# Side-chain swaps in a minibinder against a DUF4440 domain-containing protein

The surface that this minibinder covers on its target, a DUF4440 domain-containing protein, is assembled from several strands, a helix and the adjoining loops. It mixes aromatic and aliphatic side chains with polar ones, and the 74-residue binder meets it mainly through its second and third helices.

Target sequence: MEKNSIVTAEIELLTAIRNSDIAVLEKLLHDDLLFNMPDGQTITKEFDLNSYRSGKMKIDSLEASDQIINVIGDSAVVAVTVSLKGAYDNNPINGVLKYIRVWKQFDDNLKVIAGSCVQLA

Starting binder: LAELLRFIRGNVEELRGGLDSPGAPPLAIIIMFLIFEAQQEIARNGAPQGQVRELEELRRQHREAIRELIRRNS

Predicted complex (target, then binder):
Amino acid sequence: MEKNSIVTAEIELLTAIRNSDIAVLEKLLHDDLLFNMPDGQTITKEFDLNSYRSGKMKIDSLEASDQIINVIGDSAVVAVTVSLKGAYDNNPINGVLKYIRVWKQFDDNLKVIAGSCVQLA
Amino acid sequence: LAELLRFIRGNVEELRGGLDSPGAPPLAIIIMFLIFEAQQEIARNGAPQGQVRELEELRRQHREAIRELIRRNS
Repeated sequence: MEKNSIVTAEIELLTAIRNSDIAVLEKLLHDDLLFNMPDGQTITKEFDLNSYRSGKMKIDSLEASDQIINVIGDSAVVAVTVSLKGAYDNNPINGVLKYIRVWKQFDDNLKVIAGSCVQLA
Repeated sequence: LAELLRFIRGNVEELRGGLDSPGAPPLAIIIMFLIFEAQQEIARNGAPQGQVRELEELRRQHREAIRELIRRNS
């Protein structure tokens, strides 16, 4: 596993989120993914995907900064800060979120298997 | 703060009334951002005890609604 593959996967993930691209998100997210939201609740892949399926979530920008990638065997741990600007049904939402994401290699495919985030702003 | 609490209240009521709606998961996420904003305003400026209690109750209702959404989507 190379660090540049994780950089590319992170870009693909954020692009898919920005575009609500369900097909790409289904590919990039492991079926058994667990993710902690900023409020401490744990959600699954299906909950996460459903948040994009309504078509009411519009994301204007997702800007990554301060990315750190540690490759650990067939896994990688990413720490990254993401600035979010968007709207739900025309109600503005903004936030700065700091993530930990874990990627794992499955044959030739990288998938997110775990994550957690806190809201900084 | 009073205006923000009214907005959160309306969105929590909508979420609780429409848990089967395809819009429920993204609405649940937006309410999380709004509650965070209200918490930050209380931390910066303080608030009357009644508004603090109302936010705590709205947060409880929101968390219960998300728990039910997760259960329905599992």

All structures and binding effects described here are computed, and none is measured. Each step compares a variant with the reference, the best design so far, and its swaps are carried forward only when it becomes the new reference.

## Glycine in place of Pro22

Binder Pro22 lies in a loop, grazing target Asn50 and Ser54. Incorporating glycine is predicted to leave affinity about the same. Glycine stays equally peripheral, which suggests that the interface depends little on proline's rigidity here.

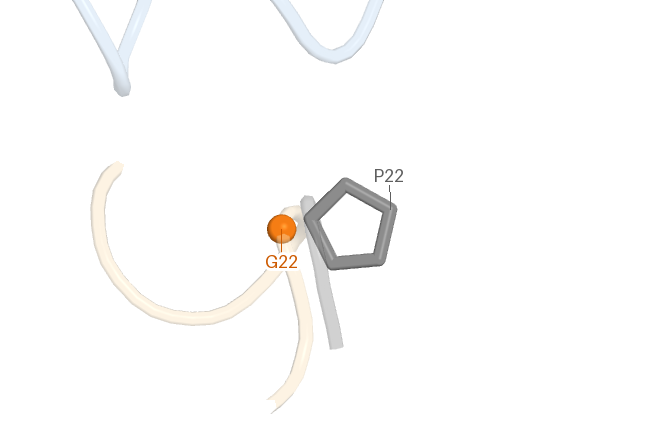
Glycine in place of Pro22, with the old side chain gray and the new one orange; target residues, blue in close-ups, are too distant to appear. Only one of the repeated predictions is pictured each time, with dashes for its possible hydrogen bonds; the text follows the consensus of the predictions, so the two can differ.

## Leucine in place of Ile70

Ile70, on the binder's third helix, rests against target Ile43 and Phe47. The predicted outcome for leucine, relative to the reference, is a wash. Leucine keeps both partners, so this hydrophobic patch apparently accepts either isomer.

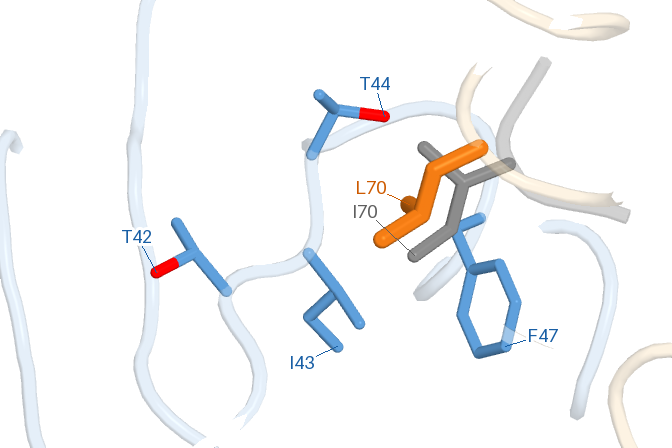
Leucine in place of Ile70, beside target Ile43 and Phe47.

## Tyrosine in place of Arg63, leucine in place of Ile70

Arg63, also on the third helix, hydrogen-bonds to the backbone of target Asp39 and leans on Gln41, while binder Ile70 covers target Ile43 and Phe47. With tyrosine and leucine evaluated together, the computed call is neutral.

Tyr63 trades the Asp39 bond for a backbone hydrogen bond with Gln41, Leu70 adds target Thr42, and binder Asn73 loses its bond to target Asn50. These changes may offset one another.

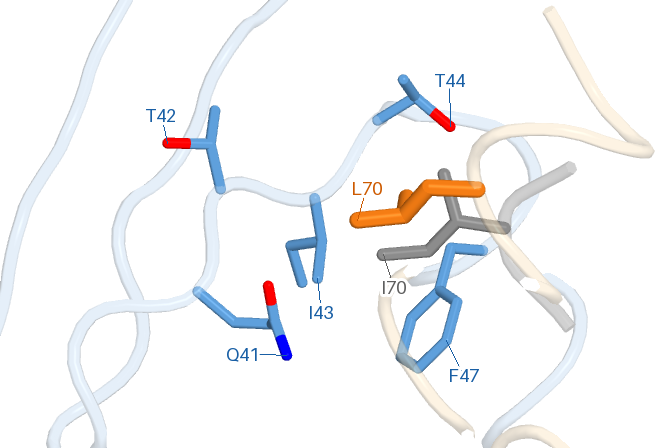
Leucine in place of Ile70, with target Gln41, Thr42, Ile43 and Phe47.

## Threonine in place of Leu69

Leu69, on the binder's third helix, contacts target Phe47. Computed for threonine: essentially unaltered binding. The smaller residue still reaches the ring, so leucine's bulk seems dispensable. Elsewhere, binder Phe33 gains target Asn94, and binder Asn73 loses its bond to target Asn50.

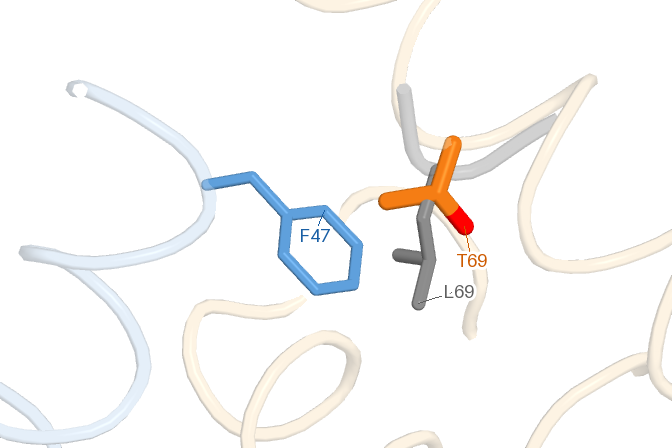
Threonine in place of Leu69, next to target Phe47.

## Threonine in place of Ile66

Ile66, on the binder's third helix, sits against target Met37, Gln41 and Phe47. The binder bearing threonine is predicted to outperform the reference by a wide margin, and replaces it.

Thr66 retains only Gln41, but other binder residues engage: Ile29 meets target Met57, Ile70 reaches Gln41, and Arg67 forms a backbone hydrogen bond with Gln41, although Arg63 stops leaning on it. A smaller, more polar side chain may suit the neighboring glutamine and let the helices settle better.

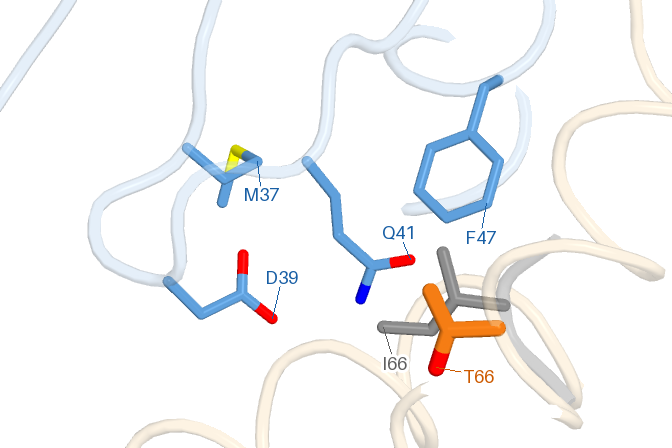
Threonine in place of Ile66, among target Met37, Asp39, Gln41 and Phe47.

## Phenylalanine in place of Ile30

Ile30, on the binder's second helix, touches target Tyr88 and Ile93. Incorporating phenylalanine is expected to boost affinity, and the swap joins Thr66 in the reference.

The ring keeps both partners and adds target Asn91, while binder Phe33 gains Ile93. Broader coverage of these strand residues plausibly outweighs the loss of binder Phe7's contact with Asn91 and of the backbone hydrogen bonds made by binder Gly23 and Arg67.

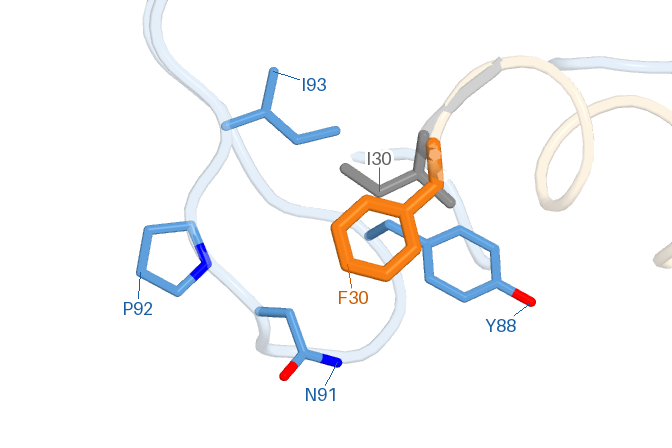
Phenylalanine in place of Ile30, with target Tyr88, Asn91 and Ile93.

## Isoleucine in place of Leu27

Leu27, on the binder's second helix, lies against target Tyr88. Against the reference, the modelled outcome for isoleucine is a loss. The tyrosine contact persists, but binder Phe33 parts from target Leu97. Branching at the beta carbon, close to the backbone, may fit this helical site less well.

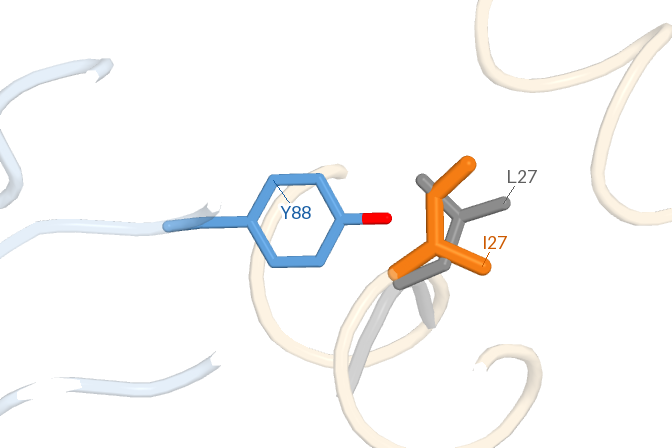
Isoleucine in place of Leu27, beside target Tyr88.

## Histidine in place of Pro26, tyrosine in place of Phe33

On the binder's second helix, Pro26 nestles among target Ser51, Met57 and Tyr88, and Phe33 meets target Ile93, Leu97 and Gln119. For histidine and tyrosine together, the computed call is strongly unfavorable.

His26 reaches target Tyr52 and hydrogen-bonds to Ser54 and the Ser51 backbone, while Tyr33 exchanges Leu97 for target Leu84. Binder Ile29 loses Met57. Histidine may crowd its site despite the new bonds, though this step cannot separate the swaps.

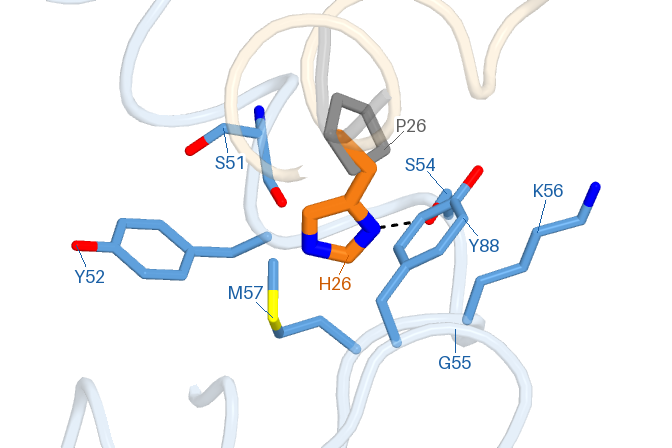
Histidine in place of Pro26, with target Ser51, Tyr52, Ser54, Met57 and Tyr88.

## Valine in place of Leu27

Binder Leu27 has target Tyr88 as its packing partner. Computed for valine: weaker binding. As with isoleucine, Tyr88 stays in contact while binder Phe33 loses target Leu97. Both replacements are beta-branched, strengthening the inference that shape matters here as well as hydrophobicity.

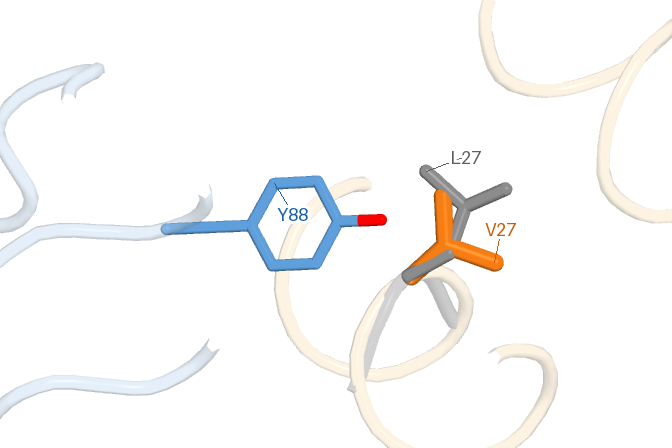
Valine in place of Leu27, beside target Tyr88.

## Valine in place of Ser74

Ser74, the binder's terminal residue, only brushes target Thr44. The binder bearing valine is predicted to underperform the reference. Valine skims Thr44 and target Glu46, binder Arg63 regains target Gln41, and binder Phe33 loses target Leu97. Such faint local contacts do not explain the result.

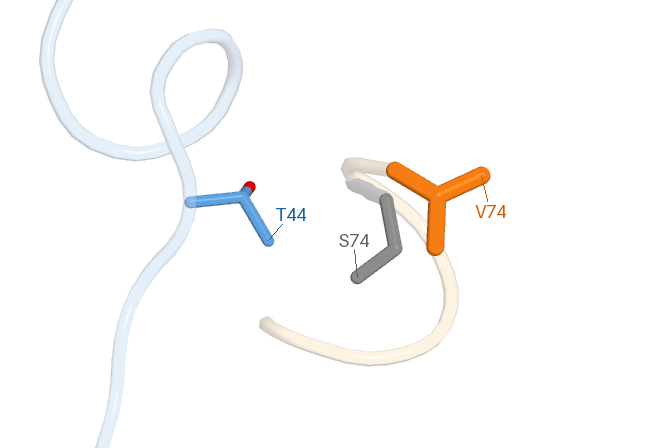
Valine in place of Ser74, near target Thr44.

## Alanine in place of Pro26, valine in place of Leu69

Binder Pro26 contacts target Ser51, Met57 and Tyr88, and binder Leu69 contacts target Phe47. Incorporating alanine and valine is predicted to raise affinity, and both enter the reference.

Each smaller residue keeps its predecessor's partners, and binder Arg63 again rests on target Gln41. Trimming may ease the fit of the helices, but neither swap can be credited alone.

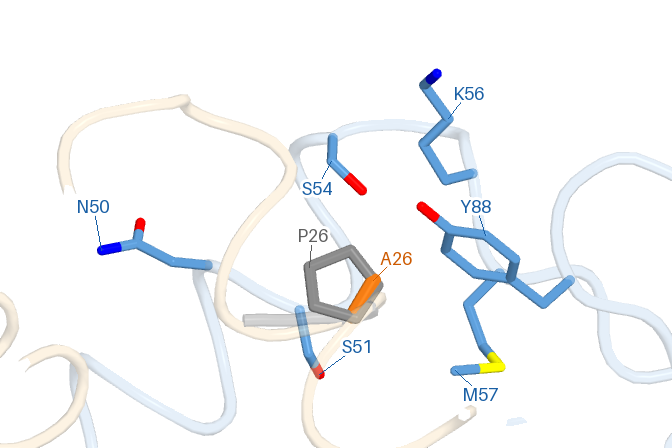
Alanine in place of Pro26, among target Ser51, Met57 and Tyr88.

## Tryptophan in place of Thr66, alanine in place of Val69

Binder Thr66 touches target Gln41, and binder Val69 touches target Phe47. The predicted outcome for tryptophan and alanine, compared with the reference, is a loss.

Trp66 spreads across target Met37, Asp39, Gln41, Ile43 and Phe47, and binder Arg63 gains a salt bridge to Asp39. However, Ala69 scarcely reaches Phe47, and binder Asn73 loses both that ring and its backbone hydrogen bond with target Thr44. The indole may prop the helix end away, alanine may be too short, or both.

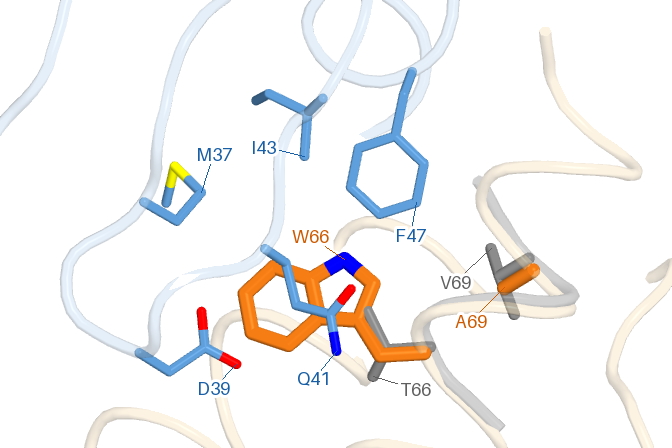
Tryptophan in place of Thr66 and alanine in place of Val69, with target Met37, Gln41 and Phe47.

## Histidine in place of Phe36

Phe36, on the binder's second helix, covers target Gln119 and Ala121. When histidine is evaluated, the computed call is neutral. It keeps only Gln119, implying that the Ala121 contact contributes little.

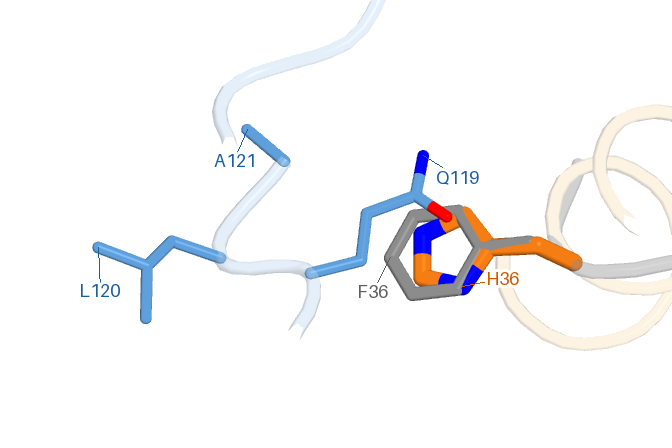
Histidine in place of Phe36, with target Gln119 and Ala121.

## Leucine in place of Phe36, methionine in place of Arg63

Binder Phe36 lies on target Gln119 and Ala121, while binder Arg63 engages target Gln41 and the Asp39 backbone. Computed for leucine and methionine: binding much as before.

Leu36 merely grazes target Pro38 and Gln119, and Met63 keeps Gln41 without the hydrogen bond to Asp39. Neither original side chain appears essential.

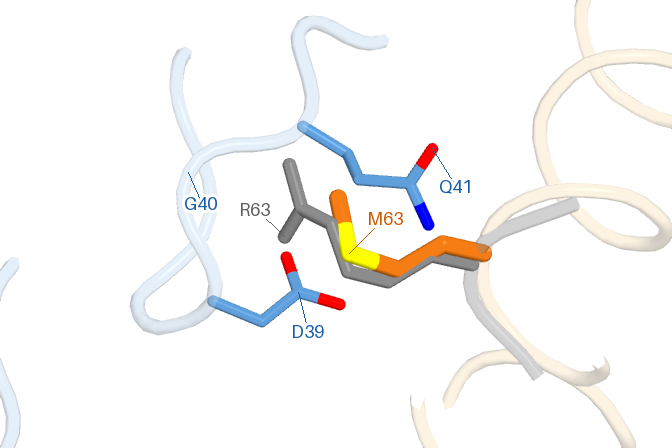
Methionine in place of Arg63, beside target Asp39, Gly40 and Gln41.

## Tyrosine in place of Phe33

In the current reference, binder Phe33 contacts target Leu84, Ile93 and Gln119. The binder bearing tyrosine is predicted to perform like the reference. The same partners remain, so the hydroxyl seems tolerated. This points toward His26 as the cause of the earlier paired loss, although the reference has since changed.

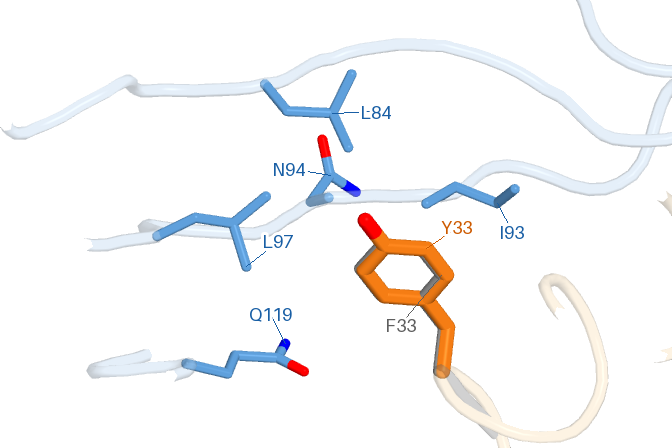
Tyrosine in place of Phe33, with target Leu84, Ile93 and Gln119.

## Leucine in place of Pro25

Pro25, early in the binder's second helix, fits against Phe47, Asn50 and Ser51 on the target's helix. Incorporating leucine is expected to reduce affinity sharply.

Leucine loses Asn50, and the disturbance spreads: binder Ala26, Ile29 and Met32 part from target Ser51, Phe47 and Met37, respectively. Proline's compact ring probably allows a close approach that the longer side chain obstructs.

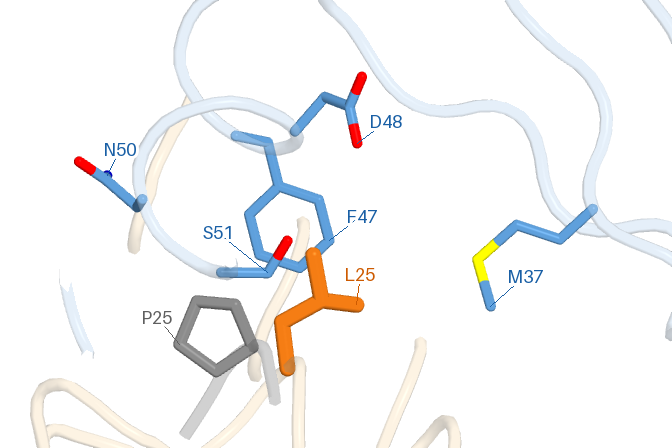
Leucine in place of Pro25, with target Phe47, Asn50 and Ser51.

## Methionine in place of Phe33

Binder Phe33 spans target Leu84, Ile93 and Gln119. The modelled outcome for methionine, set against the reference, is a wash. Only the Ile93 contact remains, suggesting that a flexible hydrophobic chain can stand in for the ring.

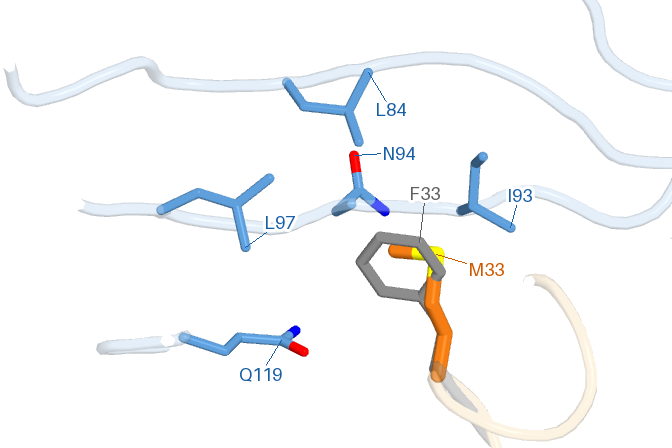
Methionine in place of Phe33, with target Leu84, Ile93 and Gln119.

## Tryptophan in place of Ala26

Binder Ala26 sits between target Ser51, Met57 and Tyr88. For tryptophan, the computed call is strongly unfavorable. The indole adds target Ile93, yet binder Ile29 loses Met57, as it does in the His26 variant. A bulky residue here likely wedges the surfaces apart even while making more contacts itself.

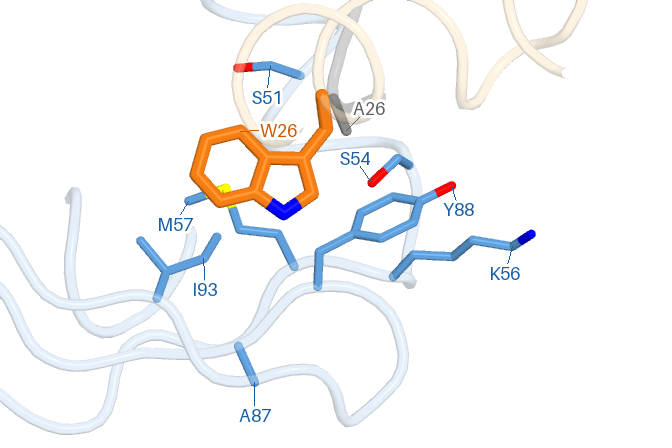
Tryptophan in place of Ala26, among target Ser51, Met57, Tyr88 and Ile93.

## Tyrosine in place of Phe30, glutamine in place of Arg63

Binder Phe30 covers target Tyr88, Asn91 and Ile93, and binder Arg63 engages target Asp39 and Gln41. Computed for tyrosine and glutamine: no appreciable change in binding.

Tyr30 preserves the ring's contacts, while Gln63 replaces arginine's interactions with a backbone hydrogen bond to Gln41. Either aromatic residue seems to serve at position 30.

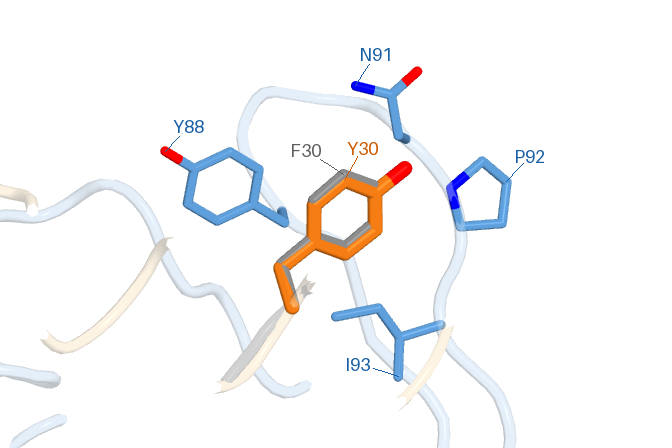
Tyrosine in place of Phe30, with target Tyr88, Asn91 and Ile93.

## The combined swaps and what the target favors

The best design overall carries alanine in place of Pro26, phenylalanine in place of Ile30, threonine in place of Ile66 and valine in place of Leu69. Its predicted binding is far better than that of the start, and its interface is modelled with confidence.

Final binder: LAELLRFIRGNVEELRGGLDSPGAPALAIFIMFLIFEAQQEIARNGAPQGQVRELEELRRQHREATREVIRRNS

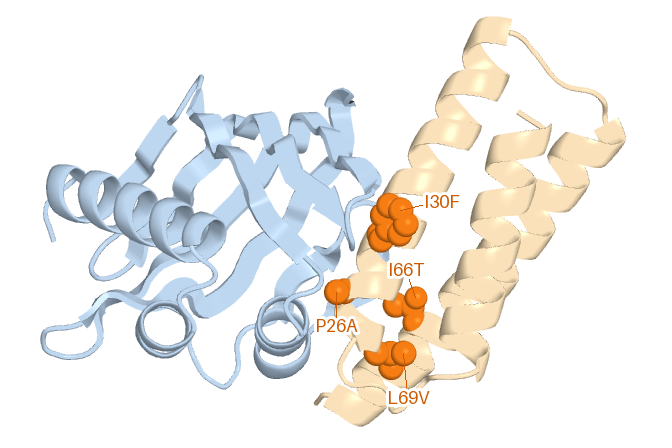
The final complex, with the target pale blue, the binder pale orange and the side chains that differ from the start as orange spheres.

On the binder's second helix, the predictions favor compact residues facing the target's helix: proline at 25 and a small side chain such as alanine at 26. They favor leucine at 27 against target Tyr88, and an aromatic ring at 30 across Tyr88, Asn91 and Ile93. Binder Ile29 and Met32 extend the packing to target Met57 and Met37, though neither is varied.

On the third helix, they favor small, polar threonine at 66 beside target Gln41, a medium-sized residue at 69 against target Phe47, and isoleucine or leucine at 70, with binder Asn73 supplying hydrogen bonds. Binder positions 22, 33, 36 and 63 appear more permissive.

The predictions argue against bulk at binder positions 25 and 26, beta-branching at 27, valine at 74, and tryptophan at 66 combined with alanine at 69. Overall, they favor side chains that let both helices lie snugly on the target over those that gain contacts at their neighbors' expense.